# Reshaping a minibinder against PTS sugar transporter subunit IIA

How can a small helical protein cover a surface where oily side chains sit beside charged ones? The chosen site on bacterial PTS sugar transporter subunit IIA mixes leucine, isoleucine and methionine with arginine, lysine and glutamate, so a binder must bury the first group without stranding the second. All structures and outcomes here are model predictions, untested by experiment.

Target sequence: MRIHDYLPLTLVNANLTGTQPTSVLTELSQMIADSNEELDATRVLTVLEERERLGSTGIGNGIAIPHSKLPGLRSVILAVGRSAAGIDFDSMDGEPTHIFFVIVAPEDSVGVHLSLLARISALAEDEDVCKAMIRSKSDEDLRNTIIEADERNGD

Starting binder, 87 residues: MIEEEAKELIEELEELIKEAREFRKERKETGKMSEEDREKLREKYAPLIAFFLFLTTELMHGDDGWVEYAEEIKKLIEEIREIMREN

This is the structural model for those sequences.
Amino acid sequence: MRIHDYLPLTLVNANLTGTQPTSVLTELSQMIADSNEELDATRVLTVLEERERLGSTGIGNGIAIPHSKLPGLRSVILAVGRSAAGIDFDSMDGEPTHIFFVIVAPEDSVGVHLSLLARISALAEDEDVCKAMIRSKSDEDLRNTIIEADERNGD
Amino acid sequence: MIEEEAKELIEELEELIKEAREFRKERKETGKMSEEDREKLREKYAPLIAFFLFLTTELMHGDDGWVEYAEEIKKLIEEIREIMREN
């Protein structure tokens, strides 16, 4: 599987405007709801915030992977946002988070959910890729950076 | 069952730390890893980070024992990252 199979350009926002964790997650939840008629933005935000309270998904190098299961969802949804300024997201390395990979998954979808987490974690461990994502100039540039790096990692 | 998965994850991370230290030992003159060795380790531990995040989500109903395992797992992840950063 590859990230490009799950990341349409309509689910990439290189210009998040929120300055706090809740406002950034609200922007991303609204983007997901706008692209998926059956979803309610408030419900998406609620499950993401509940998961974040168990422990931050800021995994370092400017990357967080907010994620949760969403009852009633039929397929996994991936969205990506970029904050040029960075957000204090209680990251493992104590540094600001700039790139947010949001995953919402059906309750019974283990394989795809875990596979996406693994591929994104691999991107987050490559400092040059992280810097390129943070410096991206548009939704399309951010998406291309992610997809090209994921393709270089292979299977 | 979650406790067993947490212990297995800790064991795998501890084995990767040993492997990382062995790569550095082979570079006695500088004590640094090659980029090939770093890439091999990265490929192994990134899925473990993903599994850690996944397990935390499976415990949304508040297993207090998981908090202690989560802190240990974070320390092991940090240790691997420190070893990989030392060039």

The binder presents mainly its second helix to the target. Each mutant is built on, and compared with, the best design so far, called the working design. Mutated residues always belong to the binder, and the residues they contact belong to the target.

## p.Leu53Ile

Leu53, in helix 2, packs against target Ile59 and His67 and makes backbone hydrogen bonds with Arg51 and His67. Scoring p.Leu53Ile suggests poorer binding, so leucine stays. Isoleucine keeps the packing but loses both hydrogen bonds, perhaps because branching at the β-carbon crowds the backbone.

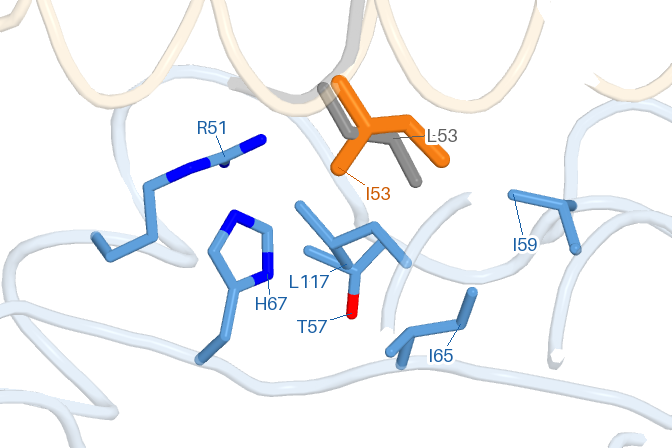
The p.Leu53Ile site with target Arg51, Ile59 and His67, showing the old side chain in gray, the new in orange and target residues in blue. Throughout, dashed lines are the polar contacts of just the one model drawn; the text goes by what most predictions agree on, which may be fewer bonds.

## p.Arg85Met

Arg85, in a loop near the C-terminus, has no lasting target contact. Set against the working design, p.Arg85Met is predicted to bind better and is carried forward. Methionine only grazes target Glu127, too little to explain the gain.

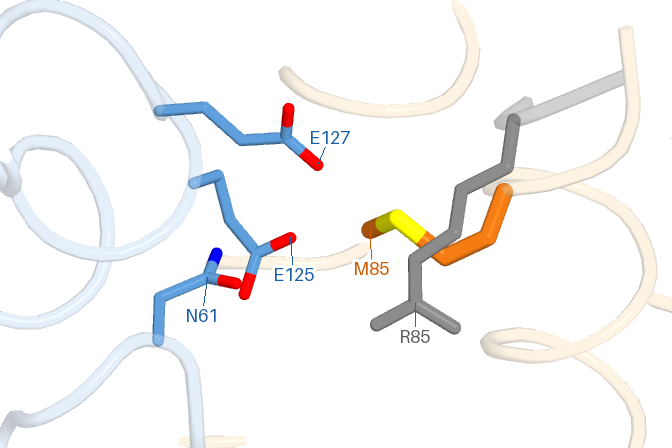
The p.Arg85Met site with target Glu125 and Glu127.

## p.Leu53Val

Leu53 now rests on target Thr57 as well as Ile59 and His67, with its backbone hydrogen bonds intact. The predicted affinity of p.Leu53Val trails far behind, and the mutation is dropped. No reliable binding arrangement emerges. Valine is β-branched like isoleucine but smaller, so it may combine backbone crowding with insufficient reach.

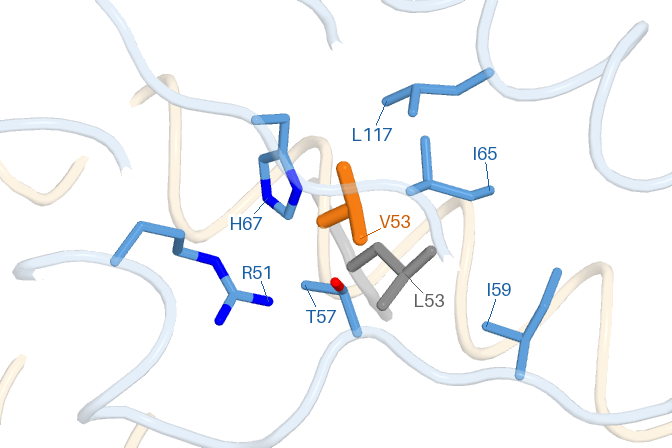
The p.Leu53Val site with target Thr57, Ile59 and His67.

## p.Leu53Gln

The same leucine, lying against target Thr57, Ile59 and His67, becomes glutamine. Scoring suggests better binding, and this becomes the working design.

Gln53 hydrogen-bonds to target Arg51, keeps the backbone bond with His67, and packs against Ile59, Ile65 and His67. Elsewhere, binder Thr57 stops packing on Arg51, and binder Arg81 loses its salt bridge to Glu125. Glutamine has no β-branch and ends in a polar amide, which plausibly suits this partly polar pocket.

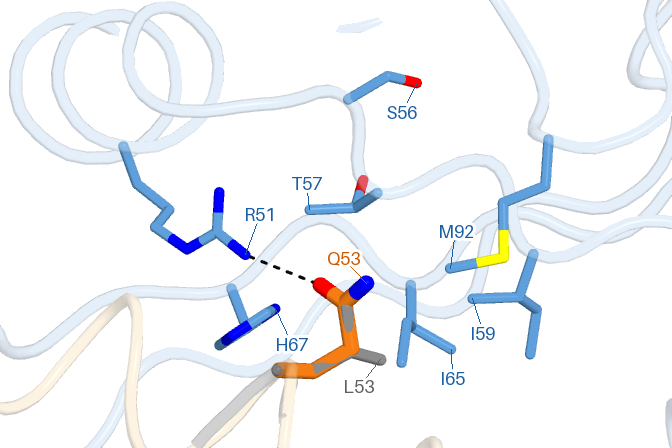
The p.Leu53Gln site with target Arg51, Ile59, Ile65 and His67.

## p.Leu55Met

Leu55 lies in helix 2 without a steady target partner. Against the working design, p.Leu55Met is predicted to be far inferior and is discarded.

Methionine finds no partner either. Binder Thr57 regains its packing on Arg51, but Gln53 loses target Ile65 and binder Arg81 loses a salt bridge to Asp93. Leucine may help hold the binding helix in position.

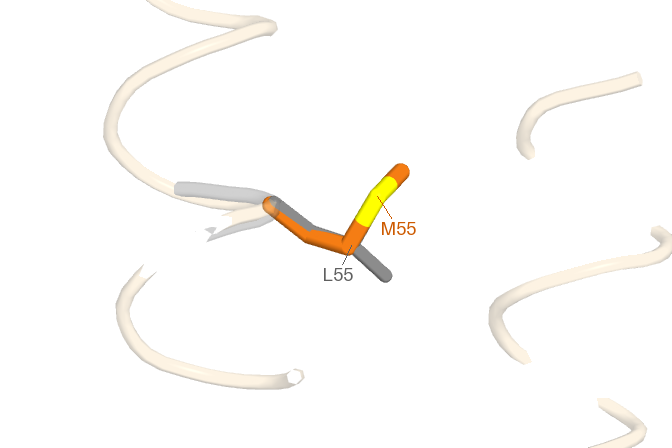
The p.Leu55Met site, with no target residue near enough to draw.

## p.Tyr45Lys + p.Pro47Asn + p.Met60Gly + p.His61Tyr

In helix 2, Tyr45 leans on target Glu125, while Pro47 has no regular contact. In the following loop, Met60 covers target Glu50, Arg51 and Leu54, and His61 is unengaged. The combination's predicted affinity exceeds the working design's, so all four mutations are kept.

Lys45 adds a salt bridge to its packing on Glu125, and Asn47 brushes Ala118. Gly60 hardly reaches Leu54, but Tyr61 takes over, lying against Glu50 and Leu54 and hydrogen-bonding to the Arg51 backbone. Binder Thr57 stops packing on His67, and binder Arg81 loses its Asp93 salt bridge. Charge pairing, the new aromatic contact and removal of a helical proline could each help, but none is isolated here.

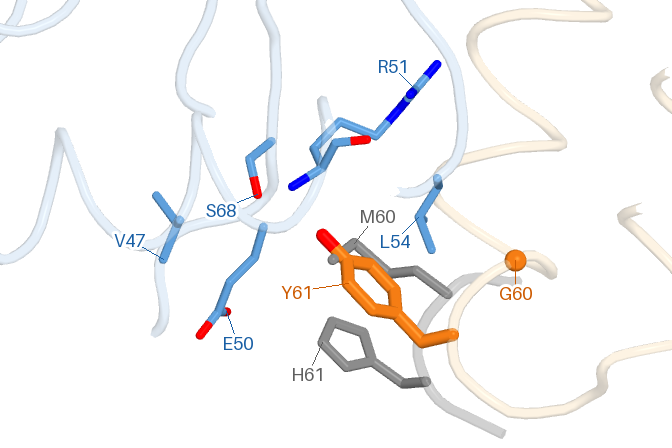
The p.His61Tyr and p.Met60Gly sites with target Glu50, Arg51 and Leu54.

## p.Arg42Ser + p.Phe54Trp + p.Thr56Ile + p.Gly60Ser

Along helix 2, Arg42 skims target Glu125, Phe54 sits against Val110, His113, Leu114 and Leu117, and Thr56 meets Arg51 and Leu54. Loop residue Gly60 grazes Leu54. Scoring suggests much poorer binding, and the set is rejected.

Ser42 hydrogen-bonds to Glu125, and Ile56 and Ser60 keep their predecessors' partners, but Trp54 loses Leu117. Binder Tyr61 shifts from Glu50 and Arg51 toward Lys69, and binder Lys45 stops packing on Glu125. The larger ring may fit the hydrophobic patch poorly, although any of the four could be responsible.

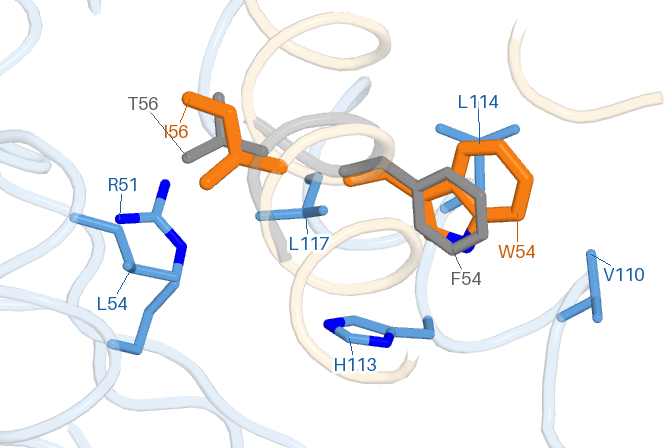
The p.Phe54Trp and p.Thr56Ile sites with target Arg51, Leu54, Leu114 and Leu117.

## p.Phe51Ile + p.Glu58Lys + p.Tyr61Trp + p.Glu78Pro

Phe51 packs on target Leu114, Glu58 pairs with Lys69, and Tyr61 engages Glu50, Arg51 and Leu54. Glu78, in helix 3, just reaches Met92. Compared with the working design, this mutant's modelled binding is far weaker, and it is set aside.

Ile51 scarcely meets Leu114, Lys58 forfeits the salt bridge, Trp61 moves to Ser68 and Lys69, and Pro78 has no steady partner. Binder Ile77 also leaves Met92, though Met84 arrives there. Charge reversal near a lysine and a proline within a helix are both plausible liabilities.

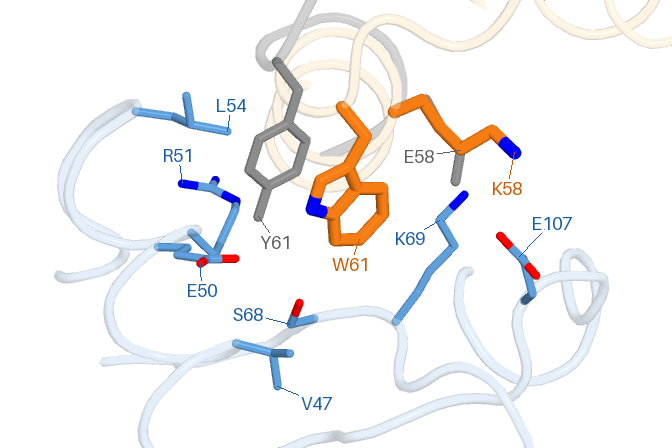
The p.Tyr61Trp and p.Glu58Lys sites with target Leu54, Ser68 and Lys69.

## p.Lys40Glu

Lys40, in helix 2, makes no sustained target contact. The computed affinity of p.Lys40Glu falls far short, so lysine remains. Glutamate is equally unengaged, while binder Arg42 settles on Glu125 and Tyr61 loses Glu50. These small shifts do not explain so large a drop.

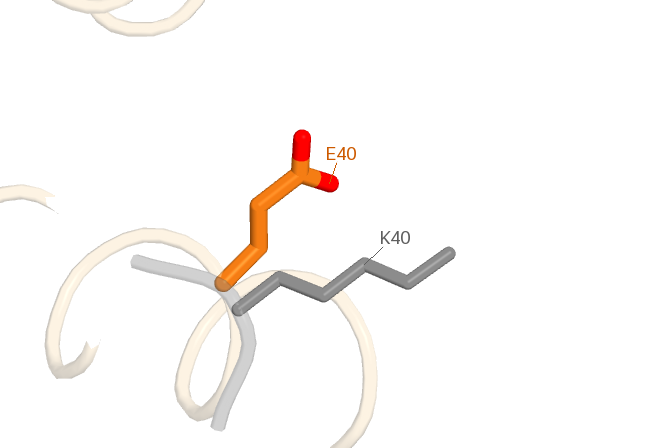
The p.Lys40Glu site, with no target residue close enough to show.

## p.Ala46Leu

Ala46, in helix 2, nestles against target Ser121 and Ala122. Scoring p.Ala46Leu suggests much weaker binding, and alanine is retained. Leucine keeps both partners and reaches Glu125, but binder Lys45 stops packing there. The helices probably approach too closely to accommodate the extra bulk.

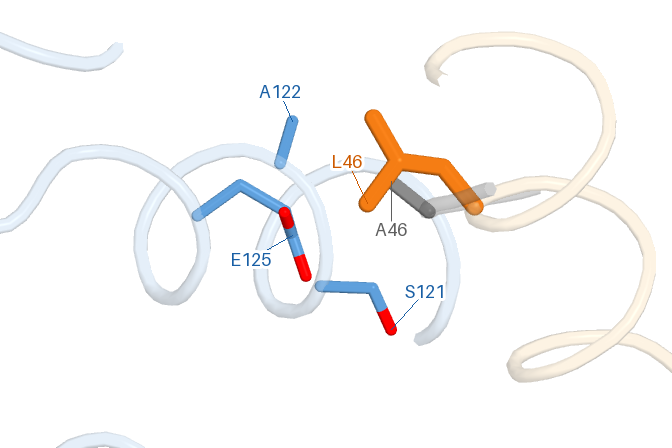
The p.Ala46Leu site with target Ser121, Ala122 and Glu125.

## p.Val67Glu

Val67, in helix 3, has no steady target contact. Predicted binding of p.Val67Glu is about the same as the working design's, which stays unchanged. Glutamate also remains clear of the target, consistent with a position that tolerates charge.

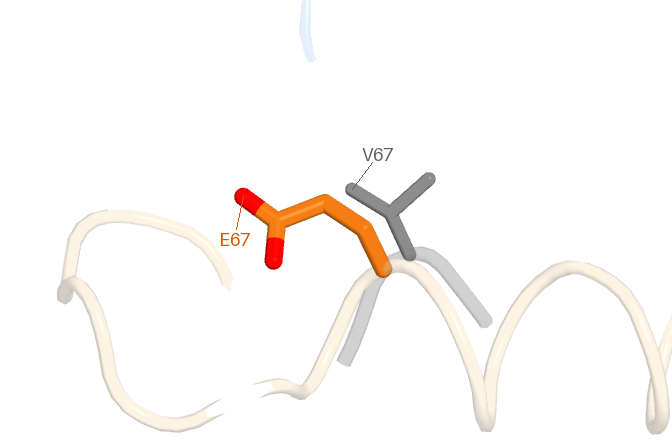
The p.Val67Glu site, with no target residue within drawing range.

## p.Ala46Arg

Ala46, against target Ser121 and Ala122, now becomes arginine. The expected affinity lies far below the working design's, and the mutation is dropped.

Arg46 adds a backbone hydrogen bond with Ser121 and packing on Glu125. However, binder Lys45 loses its Glu125 packing, and Tyr61 loses its bond to Arg51. With oily and charged replacements both faring poorly, size is the likely problem.

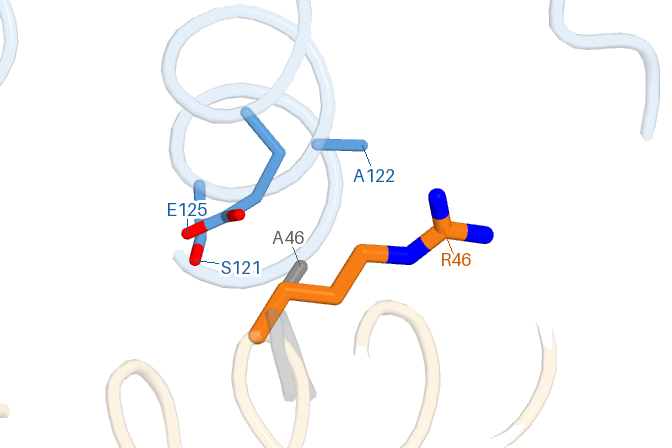
The p.Ala46Arg site with target Ser121, Ala122 and Glu125.

## p.Lys45Gln + p.Ile49Glu + p.Ala50Gln + p.Gly60Asn

Lys45 pairs with target Glu125, Ile49 touches Ile59, Ala50 fits against Leu117 and Ala118, and Gly60 skims Leu54. Scoring suggests far poorer binding, so none is adopted.

The binder docks differently. Gln50 hydrogen-bonds to target Ser115, and the other three have no lasting contacts. Putting polar groups on a hydrophobic face while removing a salt bridge probably undermines the original arrangement.

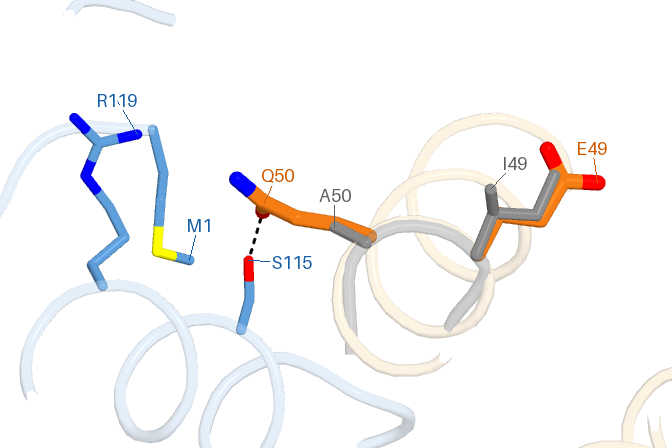
The p.Ala50Gln and p.Ile49Glu sites with target Ser115 and Arg119, the old binder overlaid on the new pose.

## p.Gln53Leu

Gln53 hydrogen-bonds with target Arg51 and His67 and packs among Ile59, Ile65 and His67. Set against the working design, the reversion is about equal in predicted binding, so glutamine stays.

Leucine makes backbone bonds with Arg51 and His67 and packs against target Thr57, Ile59, His67 and Leu117. Glutamine's earlier advantage therefore seems to depend on the surrounding sequence.

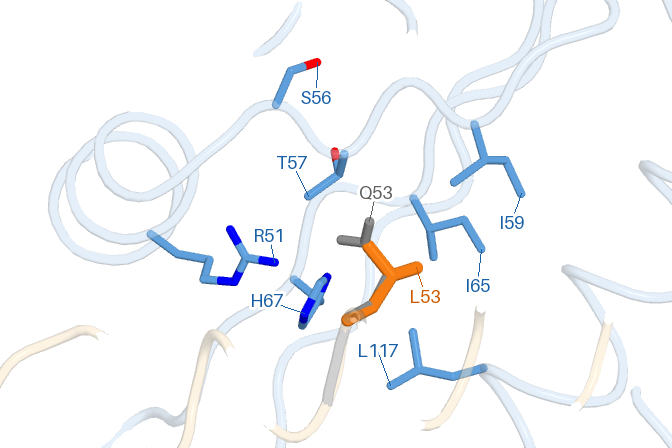
The p.Gln53Leu site with target Arg51, Ile59, His67 and Leu117.

## p.Ala50Val + p.Gln53Met + p.Phe54Asp + p.Ile77Met

Ala50 meets target Leu117 and Ala118, Gln53 occupies the His67 pocket, and Phe54 covers the patch around Leu114. From helix 3, Ile77 touches Met92. Predicted affinity trails the working design's by a wide margin, and the set is discarded.

The binder shifts. Val50 keeps its partners, but Met53 retains only Arg51 and His67, Asp54 and Met77 disengage, and binder Tyr61 loses Glu50 and Arg51. Replacing an aromatic ring with a carboxylate at a hydrophobic patch is the leading suspect, though it is not tested alone.

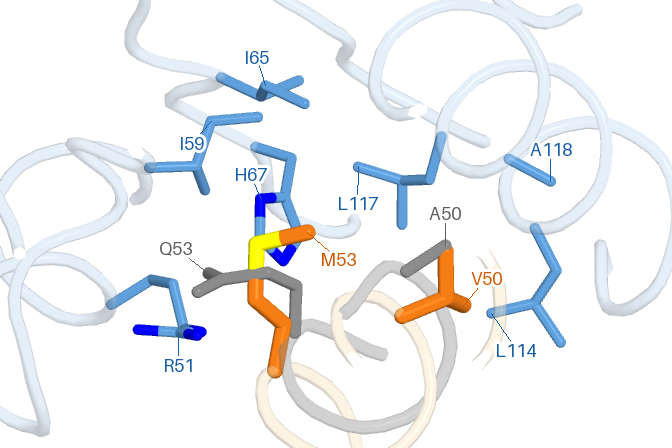
The p.Gln53Met and p.Ala50Val sites with target Arg51, His67, Leu117 and Ala118.

## p.Arg42His + p.Lys45Tyr + p.Phe52Tyr + p.Gln53Leu

Arg42 grazes target Glu125, Lys45 forms a salt bridge to it, Phe52 rests on Met92, and Gln53 sits beside Arg51 and His67. Scoring suggests essentially unchanged binding, and the working design stands.

His42 hydrogen-bonds to Glu125, Tyr45 packs against it, Tyr52 keeps Met92, and Leu53 resumes its former contacts. Binder Arg81 regains Asp93, while Tyr61 loses Glu50. The new bonds may offset the lost lysine salt bridge.

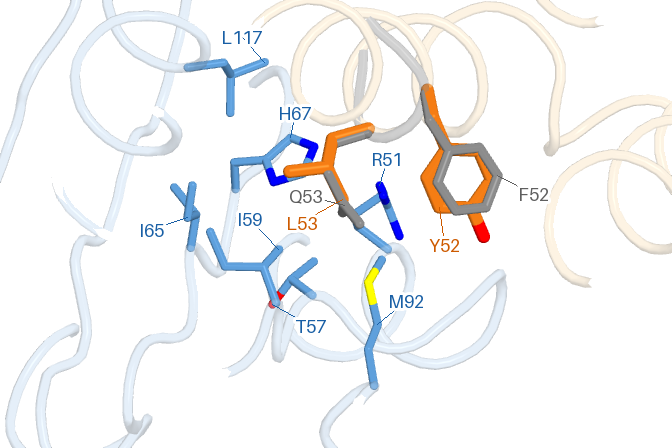
The p.Gln53Leu and p.Phe52Tyr sites with target Arg51, His67 and Met92.

## The resulting design

The best design carries p.Tyr45Lys + p.Pro47Asn + p.Leu53Gln + p.Met60Gly + p.His61Tyr + p.Arg85Met. It is predicted to bind far better than the starting binder, with a confidently modelled interface.

Final sequence: MIEEEAKELIEELEELIKEAREFRKERKETGKMSEEDREKLREKKANLIAFFQFLTTELGYGDDGWVEYAEEIKKLIEEIREIMMEN

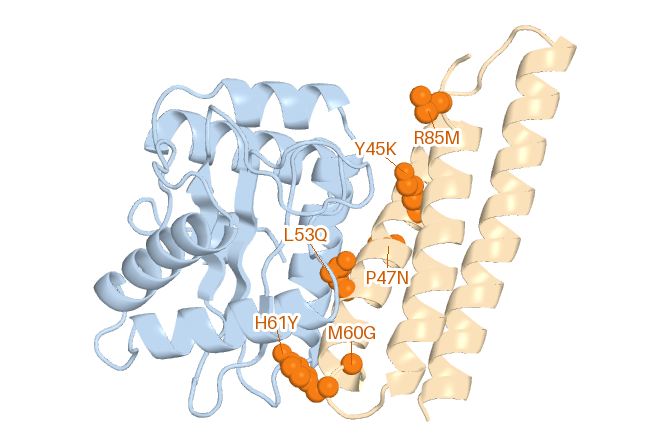
The whole complex, with the target pale blue, the binder pale orange and side chains that differ from the start as orange spheres.

## What this target wants

The predictions favor a closely fitted helix 2. Small binder Ala46 and Ala50 lie against the target helix spanning Leu117 to Ala122, while Phe51 and Phe54 cover the patch around Leu114. Binder Ile49 meets target Ile59, and Phe52 and Ile77 meet Met92. At binder position 53, glutamine or leucine suits the pocket by target His67.

Around this core, the models favor complementary polar groups. Binder Lys45 pairs with Glu125, although tyrosine serves in a suitable combination, and Glu58 pairs with Lys69. Binder Thr57 hydrogen-bonds to Arg51 and His67, while Thr56 and Tyr61 cover target Leu54.

The clearest predicted liabilities are bulk at binder position 46 and β-branching at 53. Combinations that put acids on the hydrophobic face or reverse the charge at 58 also fare poorly, though the blame is shared. Finally, the predictions favor keeping binder Lys40 and Leu55, a reminder that residues without target contacts are not necessarily free to change.